The starting design is a 66-residue minibinder that lays two helices and their connecting loop across the strands of its target, a SnoaL-like domain-containing protein from Pseudomonadota.

Target: MRNTLRNFSFILLCATAGMVQAADDAKAVVEGYMAAWNAHDVDKAASFLAEDAVYFDATVGTPQKGRVAARDNVIKVFVGAVPDLTWKMTSEPIVSPDGIAFQWEFAGNNSGAWSAETPATNKPLKFEGVSFVRVKDGKITYQGDYYDALGFNKQLGW

Starting binder: GKSYSELEDEVDRKREREFDKIKDEVLEEAENDPNFTAEEFIEEMNEKMDKLLKELQAMLAEAAAQ

This is the structural model for those sequences.
């Protein structure tokens, strides 16, 4: 075993393995995060966000600064309004040093209220979008969700 | 002319088609840039989506003015 690898070949393999491992780790974080959304577990999904994460959602329209704001103003709102939601990738993620971009589909039924002032419509939702997610040290530091907010509103009769 | 309902259907079809194109364009730009950043992605999506929104609003406003 000891003599079957040259030192520089081992170093090169470790360097390339390290880069592949970092990309795989970021994809695993995003996959686990999406699985928590699909389990409708608000606190579990929020636990994937860094404490200072920024979350932009096209319908909310204002970047939510911090894990708590993202949890309460995006994750909790969508999981509450669409308690049977599914959220799945529809493209291979595109990985860069700064993050991961991917296309997705969101579907479910609006059987929960959006707020005290905005009741459930009981209408189905199904729409596609794209996200950019930055992962650092096993946590999401930025998430931007971009989709057709006008189409979203029209599906709900708004 | 077209009824308002027919124009709304036209706007919906254009919106869906153009949003799909924007998604493909921005993802392709990200794929072709080995160092794309969150800021670049955000800027491209916002710019293209705002332009589409303005075009659709103009279509509906023109029809309502007649």
């Amino acid at each position: 075993m000891r003599n079957t690898l040259r030192n520089f070949s081992f170093i090169l393999l470790c360097a390339t393995a390290g880069m592949v491992q970092a990309a795989d780790d970021a994809k695993a974080v995003v996959e686990g995060y999406m699985a928590a959304w699909n389990a409708h577990d608000v606190d579990k999904a929020a636990s994937f966000l860094a404490e200072d994460a920024v979350y932009f959602d096209a319908t909310v329209g204002t970047p939510q600064k911090g894990r708590v704001a993202a949890r309460d103003n995006v994750i909790k709102v969508f999981v509450g309004a669409v308690p049977d939601l599914t959220w799945k990738m529809t493209s291979e993620p595109i990985v860069s040093p700064d993050g991961i971009a991917f296309q997705w589909e969101f579907a479910g039924n609006n059987s929960g209220a959006w707020s005290a002032e905005t009741p459930a419509t009981n209408k189905p939702l199904k729409f596609e979008g794209v996200s950019f997610v930055r992962v650092k040290d096993g946590k999401i530091t930025y998430q931007g969700d971009y989709y057709d907010a006008l189409g979203f509103n029209k599906q709900l009769g708004w | 002319g077209k009824s308002y309902s027919e124009l709304e259907d036209e706007v919906d079809r254009k919106r869906e088609r153009e949003f799909d194109k924007i998604k493909d364009e921005v993802l392709e730009e990200a794929e072709n840039d080995p160092n794309f950043t969150a800021e670049e992605f955000i800027e491209e999506m916002n710019e293209k989506m705002d332009k589409l929104l303005k075009e659709l609003q103009a279509m509906l406003a023109e029809a309502a003015a007649q």

The binder's Leu27, Phe36, Phe41 and Met45 cover a largely nonpolar patch that includes the target's Ile94, Ala101, Val130, Phe132 and Tyr146. Around it, binder residues Asp12, Arg15, Lys23 and Glu39 form salt bridges with the target's Lys154, Asp148, Glu128 and Arg134, respectively.

All structures and binding effects here are computed predictions, however believable, and none has been measured. Each mutant is built on and compared with the incumbent, the best design so far.

## Mutant 1: L27Y

L27Y, in the first helix, is inferior to the starting design by the score. Leucine rests against the target's Ile94, Ala101, Gln103 and Val130. Tyrosine gives up Ala101 and Val130, reaching instead to hydrogen-bond with target Ser91 and the Glu92 backbone. The binder moves, and its Phe36 loses a backbone hydrogen bond to target Ser96. The ring seems too bulky for the original seating.

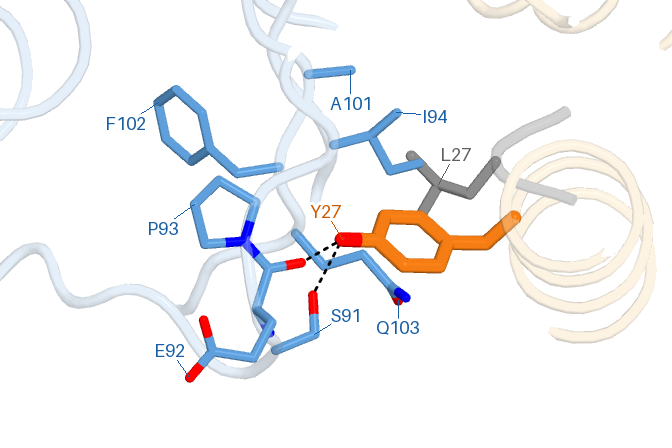
L27Y near target Ser91, Glu92, Ile94 and Gln103, with the old side chain gray, the new one orange and target residues blue. The close-ups each come from a single predicted structure, whose polar contacts are dashed; the text goes by what most predictions agree on, which may be fewer bonds.

## Mutant 2: L27E

With L27E, predicted affinity decreases sharply. The mutant cannot be placed reliably on the target, so its contacts are unknown. A likely cause is the cost of stripping water from a carboxylate where leucine met the target's nonpolar Ile94, Ala101 and Val130.

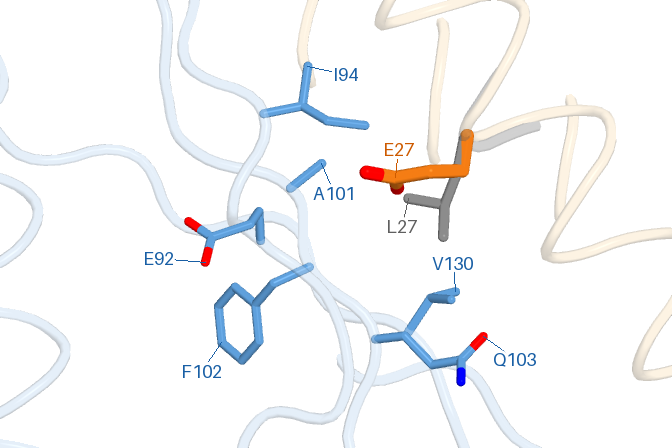
L27E laid onto the earlier design's pose, near target Ile94, Ala101, Gln103 and Val130.

## Mutant 3: L27M

L27M leaves the score about level. Methionine keeps all of leucine's partners and adds the target's Phe102. A flexible, nonpolar chain apparently suits this site, but the extra contact brings no clear benefit, and Leu27 stays.

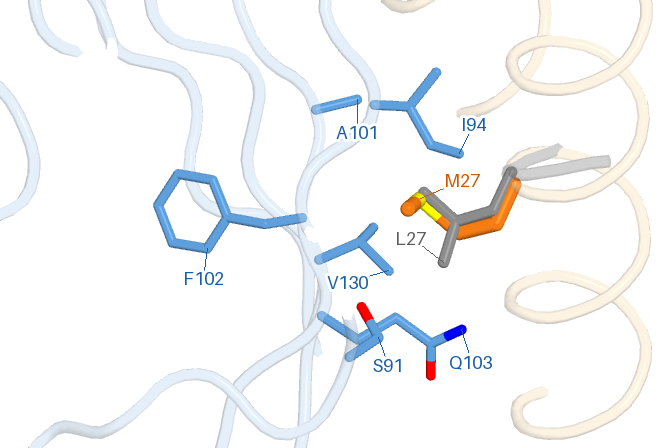
L27M among target Ile94, Ala101, Phe102, Gln103 and Val130.

## Mutant 4: D24N/F36M

D24N/F36M, changing the first helix and the loop, is inferior by the score. Binder position 24 only grazes target Gln103 with either side chain. Phe36 lies against the target's Ile94, Ser96, Ala101 and Phe132 and forms a backbone hydrogen bond with Ser96, whereas methionine holds no lasting contact. Losing this anchor is the likelier cause, though neither mutation is tested alone.

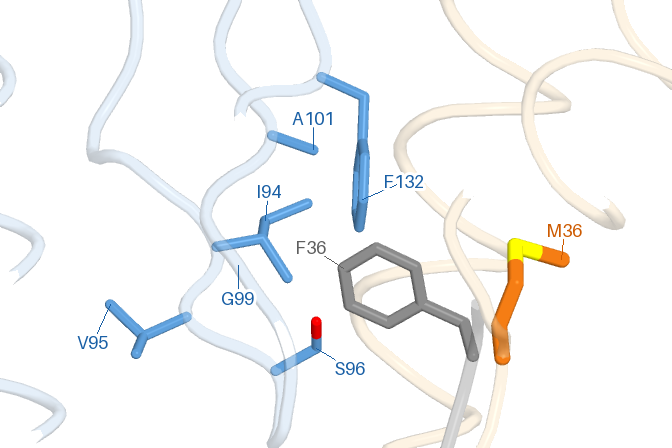
F36M near target Ile94, Ser96, Ala101 and Phe132.

## Mutant 5: P34G

Predicted affinity increases with P34G, in the binder's loop. Proline and glycine both merely brush the target's Ser96 and Pro97, so contacts do not explain the gain. Glycine allows backbone angles that proline forbids, which may let the loop settle more comfortably. This mutant becomes the incumbent.

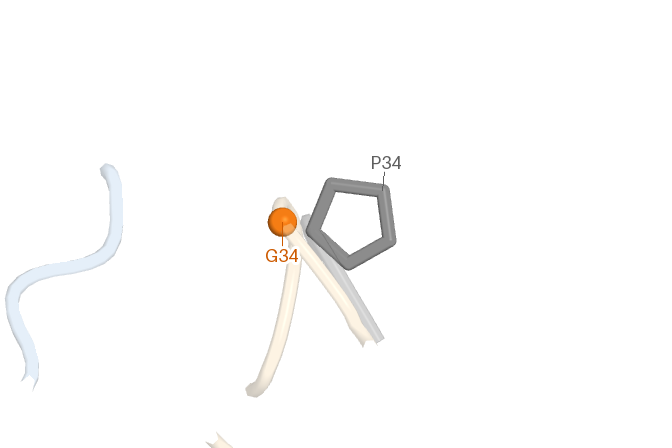
P34G, with no target residue near enough to be drawn.

## Mutant 6: R15Y

R15Y, in the first helix, is far inferior to the incumbent by the score. Arginine forms a salt bridge with target Asp148 and leans on Leu150. Tyrosine does neither, instead meeting target Tyr146 and hydrogen-bonding to the Tyr147 backbone, with the binder in a different pose. The charge pair probably helps hold this helix in place.

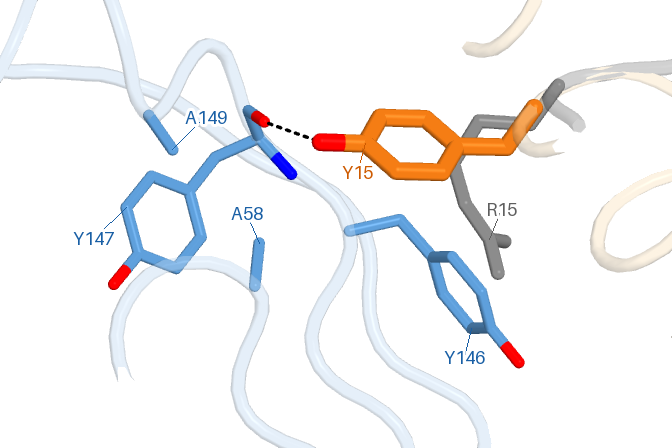
R15Y near target Tyr146 and Tyr147, with the old binder laid onto the new pose.

## Mutant 7: F19M/I42H

F19M/I42H, with one mutation in each helix, is superior by the score. In the incumbent, Phe19 touches the target's Tyr146, Tyr147 and Asp148; methionine keeps only Asp148. Ile42 touches target Tyr142, while histidine sits against Phe56 and Tyr146 and hydrogen-bonds to both Tyr142 and Tyr146.

Elsewhere, the binder's Met49 gains target Tyr146 and Tyr147, its Lys23 loses the salt bridge to Glu128, and its Leu27 loses some packing. Histidine's polar ring is a natural partner for tyrosines, but the credit cannot be divided between the mutations. Both are carried forward.

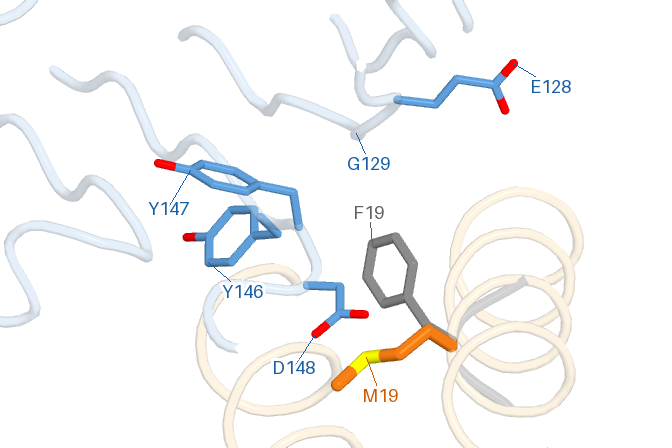
F19M near target Tyr146, Tyr147 and Asp148.

## Mutant 8: L27M

On the new incumbent, L27M makes no appreciable difference to predicted affinity. Leucine now touches just the target's Ile94 and Val130, and methionine adds Ala101 and Phe102. More contacts need not mean a better design, perhaps because a flexible chain pays to be held still. Leucine remains.

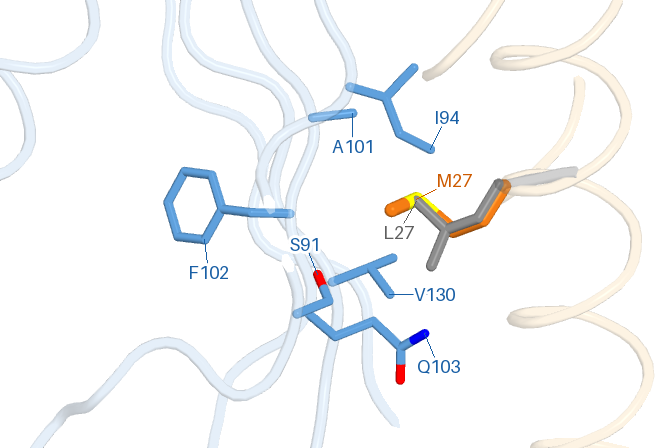
L27M near target Ile94, Ala101, Phe102 and Val130.

## Mutant 9: E31T/N46A

E31T/N46A, again spanning both helices, roughly ties with the incumbent. Glu31 rests on target Ile94, which threonine hardly reaches. Asn46 skims the target's Phe56 and Tyr146, and alanine makes no stable contact. Neither original side chain appears to contribute much, unless the two effects cancel. The pair is not kept.

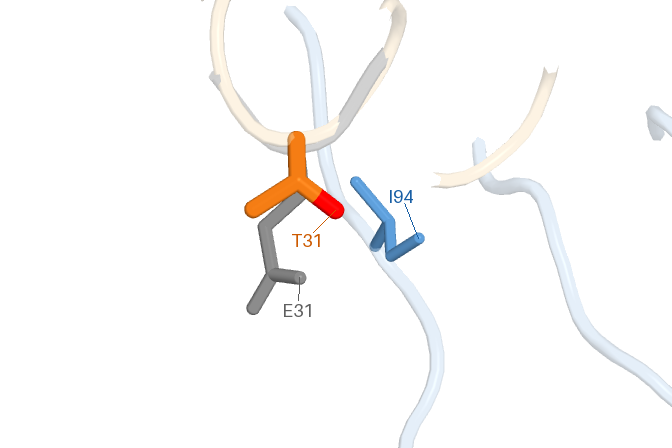
E31T beside target Ile94.

## Mutant 10: K23I

The score is essentially unchanged by K23I, in the first helix. Lysine hydrogen-bonds to the backbone of target Glu128 and lies along Gly129 and Val130. Isoleucine contacts Gln103 and Val130 instead, and the binder's Leu27 also picks up Gln103. The new packing seems to offset the lost hydrogen bond, and Lys23 stays.

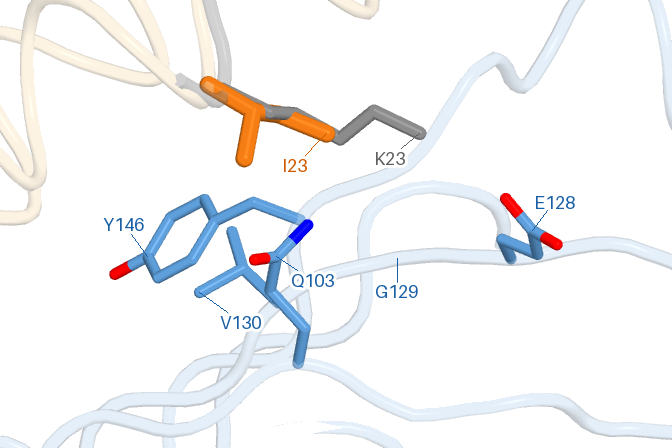
K23I near target Gln103, Glu128, Gly129 and Val130.

## Mutant 11: N46T

N46T, in the second helix, increases predicted affinity. Where asparagine only skims the target's Phe56 and Tyr146, threonine nestles against both, and the binder's Leu27 regains target Ala101. Threonine's branched shape and methyl group plausibly fit these rings, offering packing that neither asparagine nor the shorter alanine achieves. This mutant takes over as incumbent.

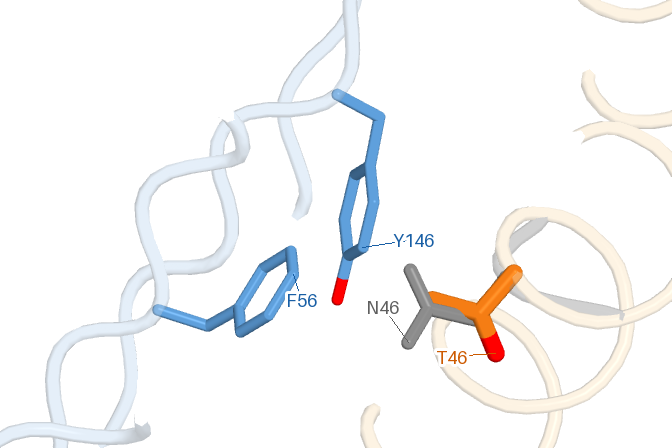
N46T beside target Phe56 and Tyr146.

## Mutant 12: R15N

Predicted affinity decreases with R15N. Asparagine still touches target Leu150, but it replaces arginine's salt bridge to Asp148 with a neutral hydrogen bond. Target Tyr147 also trades contact with the binder's Met49 for Met19. Together with the tyrosine result, this suggests that arginine's charge and reach matter more than polarity alone.

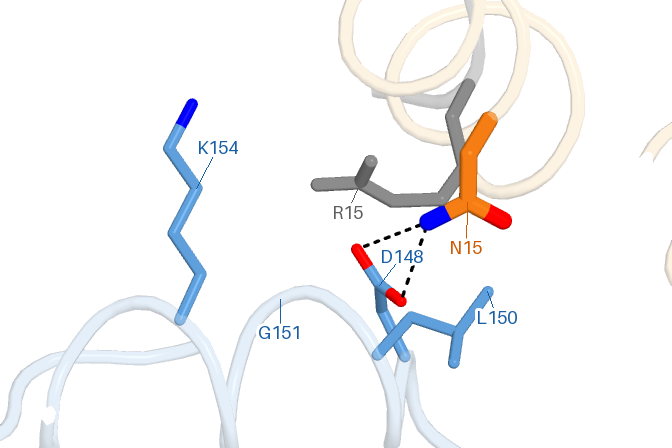
R15N near target Asp148, Leu150 and Lys154.

## Mutant 13: L27M

With Thr46 in place, L27M scores about the same as the incumbent. Methionine retains leucine's contacts with the target's Ile94, Ala101 and Val130 and adds Phe102. The two side chains again look interchangeable, and leucine is retained.

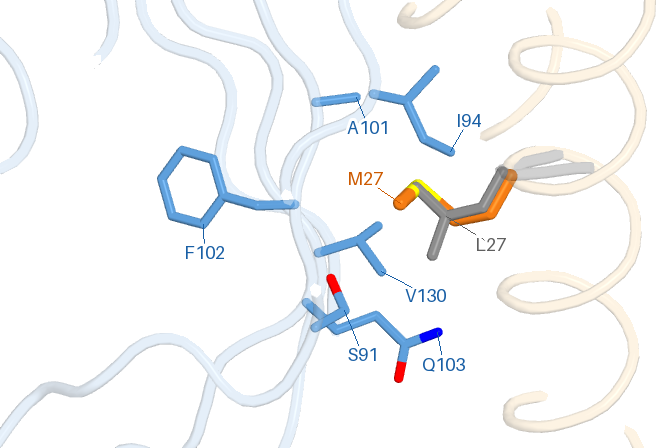
L27M alongside target Ile94, Ala101, Phe102 and Val130.

## Mutant 14: E31K

E31K reverses a charge in the first helix, yet predicted affinity holds steady. Glutamate and lysine both lie against target Ile94. That contact presumably uses the carbon stretch of either side chain and leaves the charged tip in water. The incumbent keeps Glu31.

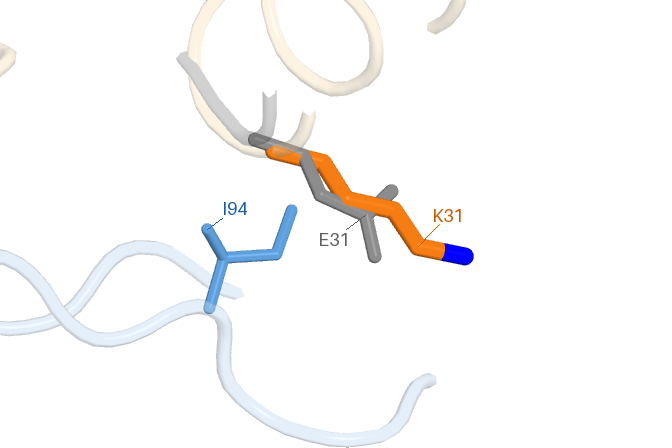
E31K next to target Ile94.

## Mutant 15: F41D

F41D, in the second helix, brings a large decrease in predicted affinity. Phenylalanine sits at the heart of the interface, against the target's Ala101, Val130, Phe132 and Tyr146, and no dependable placement emerges for the mutant. Aspartate would both leave a gap and bury a charge, which probably explains the loss.

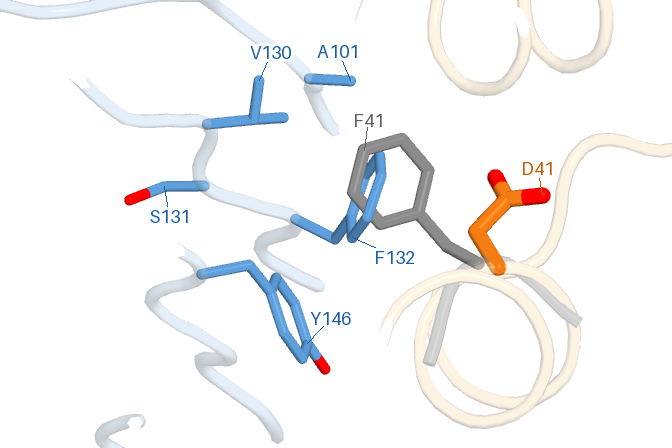
F41D near target Ala101, Val130, Phe132 and Tyr146.

## Mutant 16: R15Q/H42F

By the score, R15Q/H42F is inferior. Glutamine hydrogen-bonds to target Asp148 but loses arginine's salt bridge and its contact with Leu150. Phenylalanine cannot make histidine's hydrogen bonds to target Tyr142 and Tyr146. It leaves Phe56 and lies against Val130, Ser131, Phe132 and residues 144 to 146 of the target as the binder slides.

Removing Arg15's charge is already unfavorable in the single mutants, so this result cannot show what H42F costs by itself.

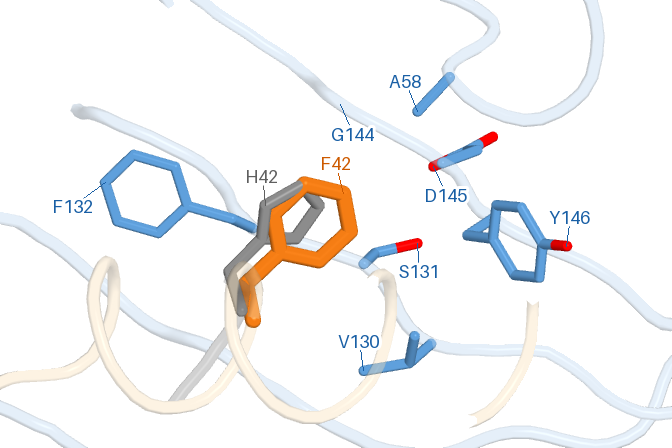
H42F near target Val130, Phe132 and Tyr146, with the old binder laid onto the new pose.

## Mutant 17: K23I/L27M

Combining K23I/L27M leaves predicted affinity about where it was. Isoleucine trades lysine's contacts with target Glu128 and Gly129 for Gln103 while keeping Val130, and methionine adds target Phe102 to leucine's partners. Two individually neutral mutations stay neutral together, and neither is adopted.

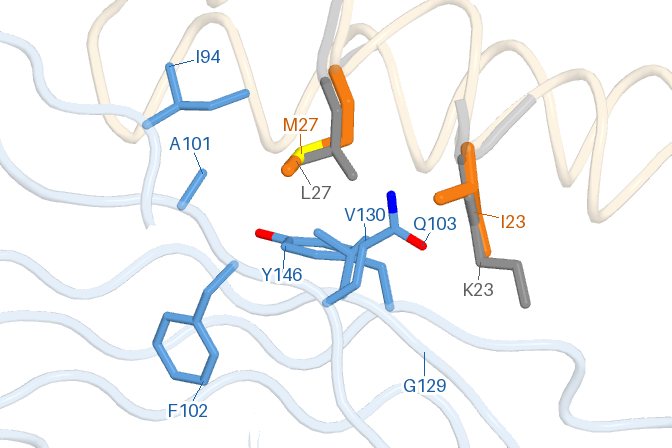
K23I/L27M near target Ile94, Ala101, Phe102, Gln103 and Val130.

## The final design

The best design overall is mutant 11, which carries F19M/P34G/I42H/N46T. It is far superior to the start by the score, and its interface is predicted with confidence.

Final binder: GKSYSELEDEVDRKREREMDKIKDEVLEEAENDGNFTAEEFHEEMTEKMDKLLKELQAMLAEAAAQ

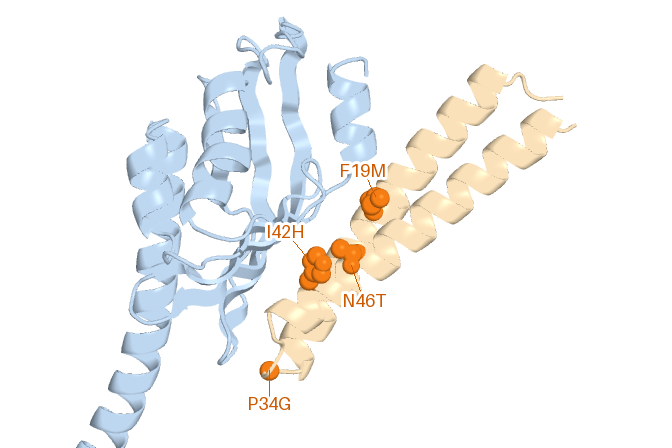
The final complex, with the target pale blue, the binder pale orange and side chains that differ from the start as orange spheres.

## What this target wants

The predictions favor a nonpolar center: phenylalanine at binder position 41 and leucine or methionine at 27, covering the target's Ile94, Ala101, Val130 and Phe132. They also favor arginine at binder position 15, paired with target Asp148. Near the target's Phe56, Tyr142 and Tyr146, the preferred binder has a compact threonine at 46 and a hydrogen-bonding histidine at 42, the latter supported only in combination with Met19.

In the binder's loop, glycine is favored over proline at 34. Phe36 is probably worth keeping, although its only steady contact in the final model is the backbone hydrogen bond to target Ser96. Binder positions 23 and 31 appear tolerant.

The changes to avoid, by these predictions, are acidic side chains at binder positions 27 and 41, a bulky tyrosine at 27, and uncharged replacements for Arg15.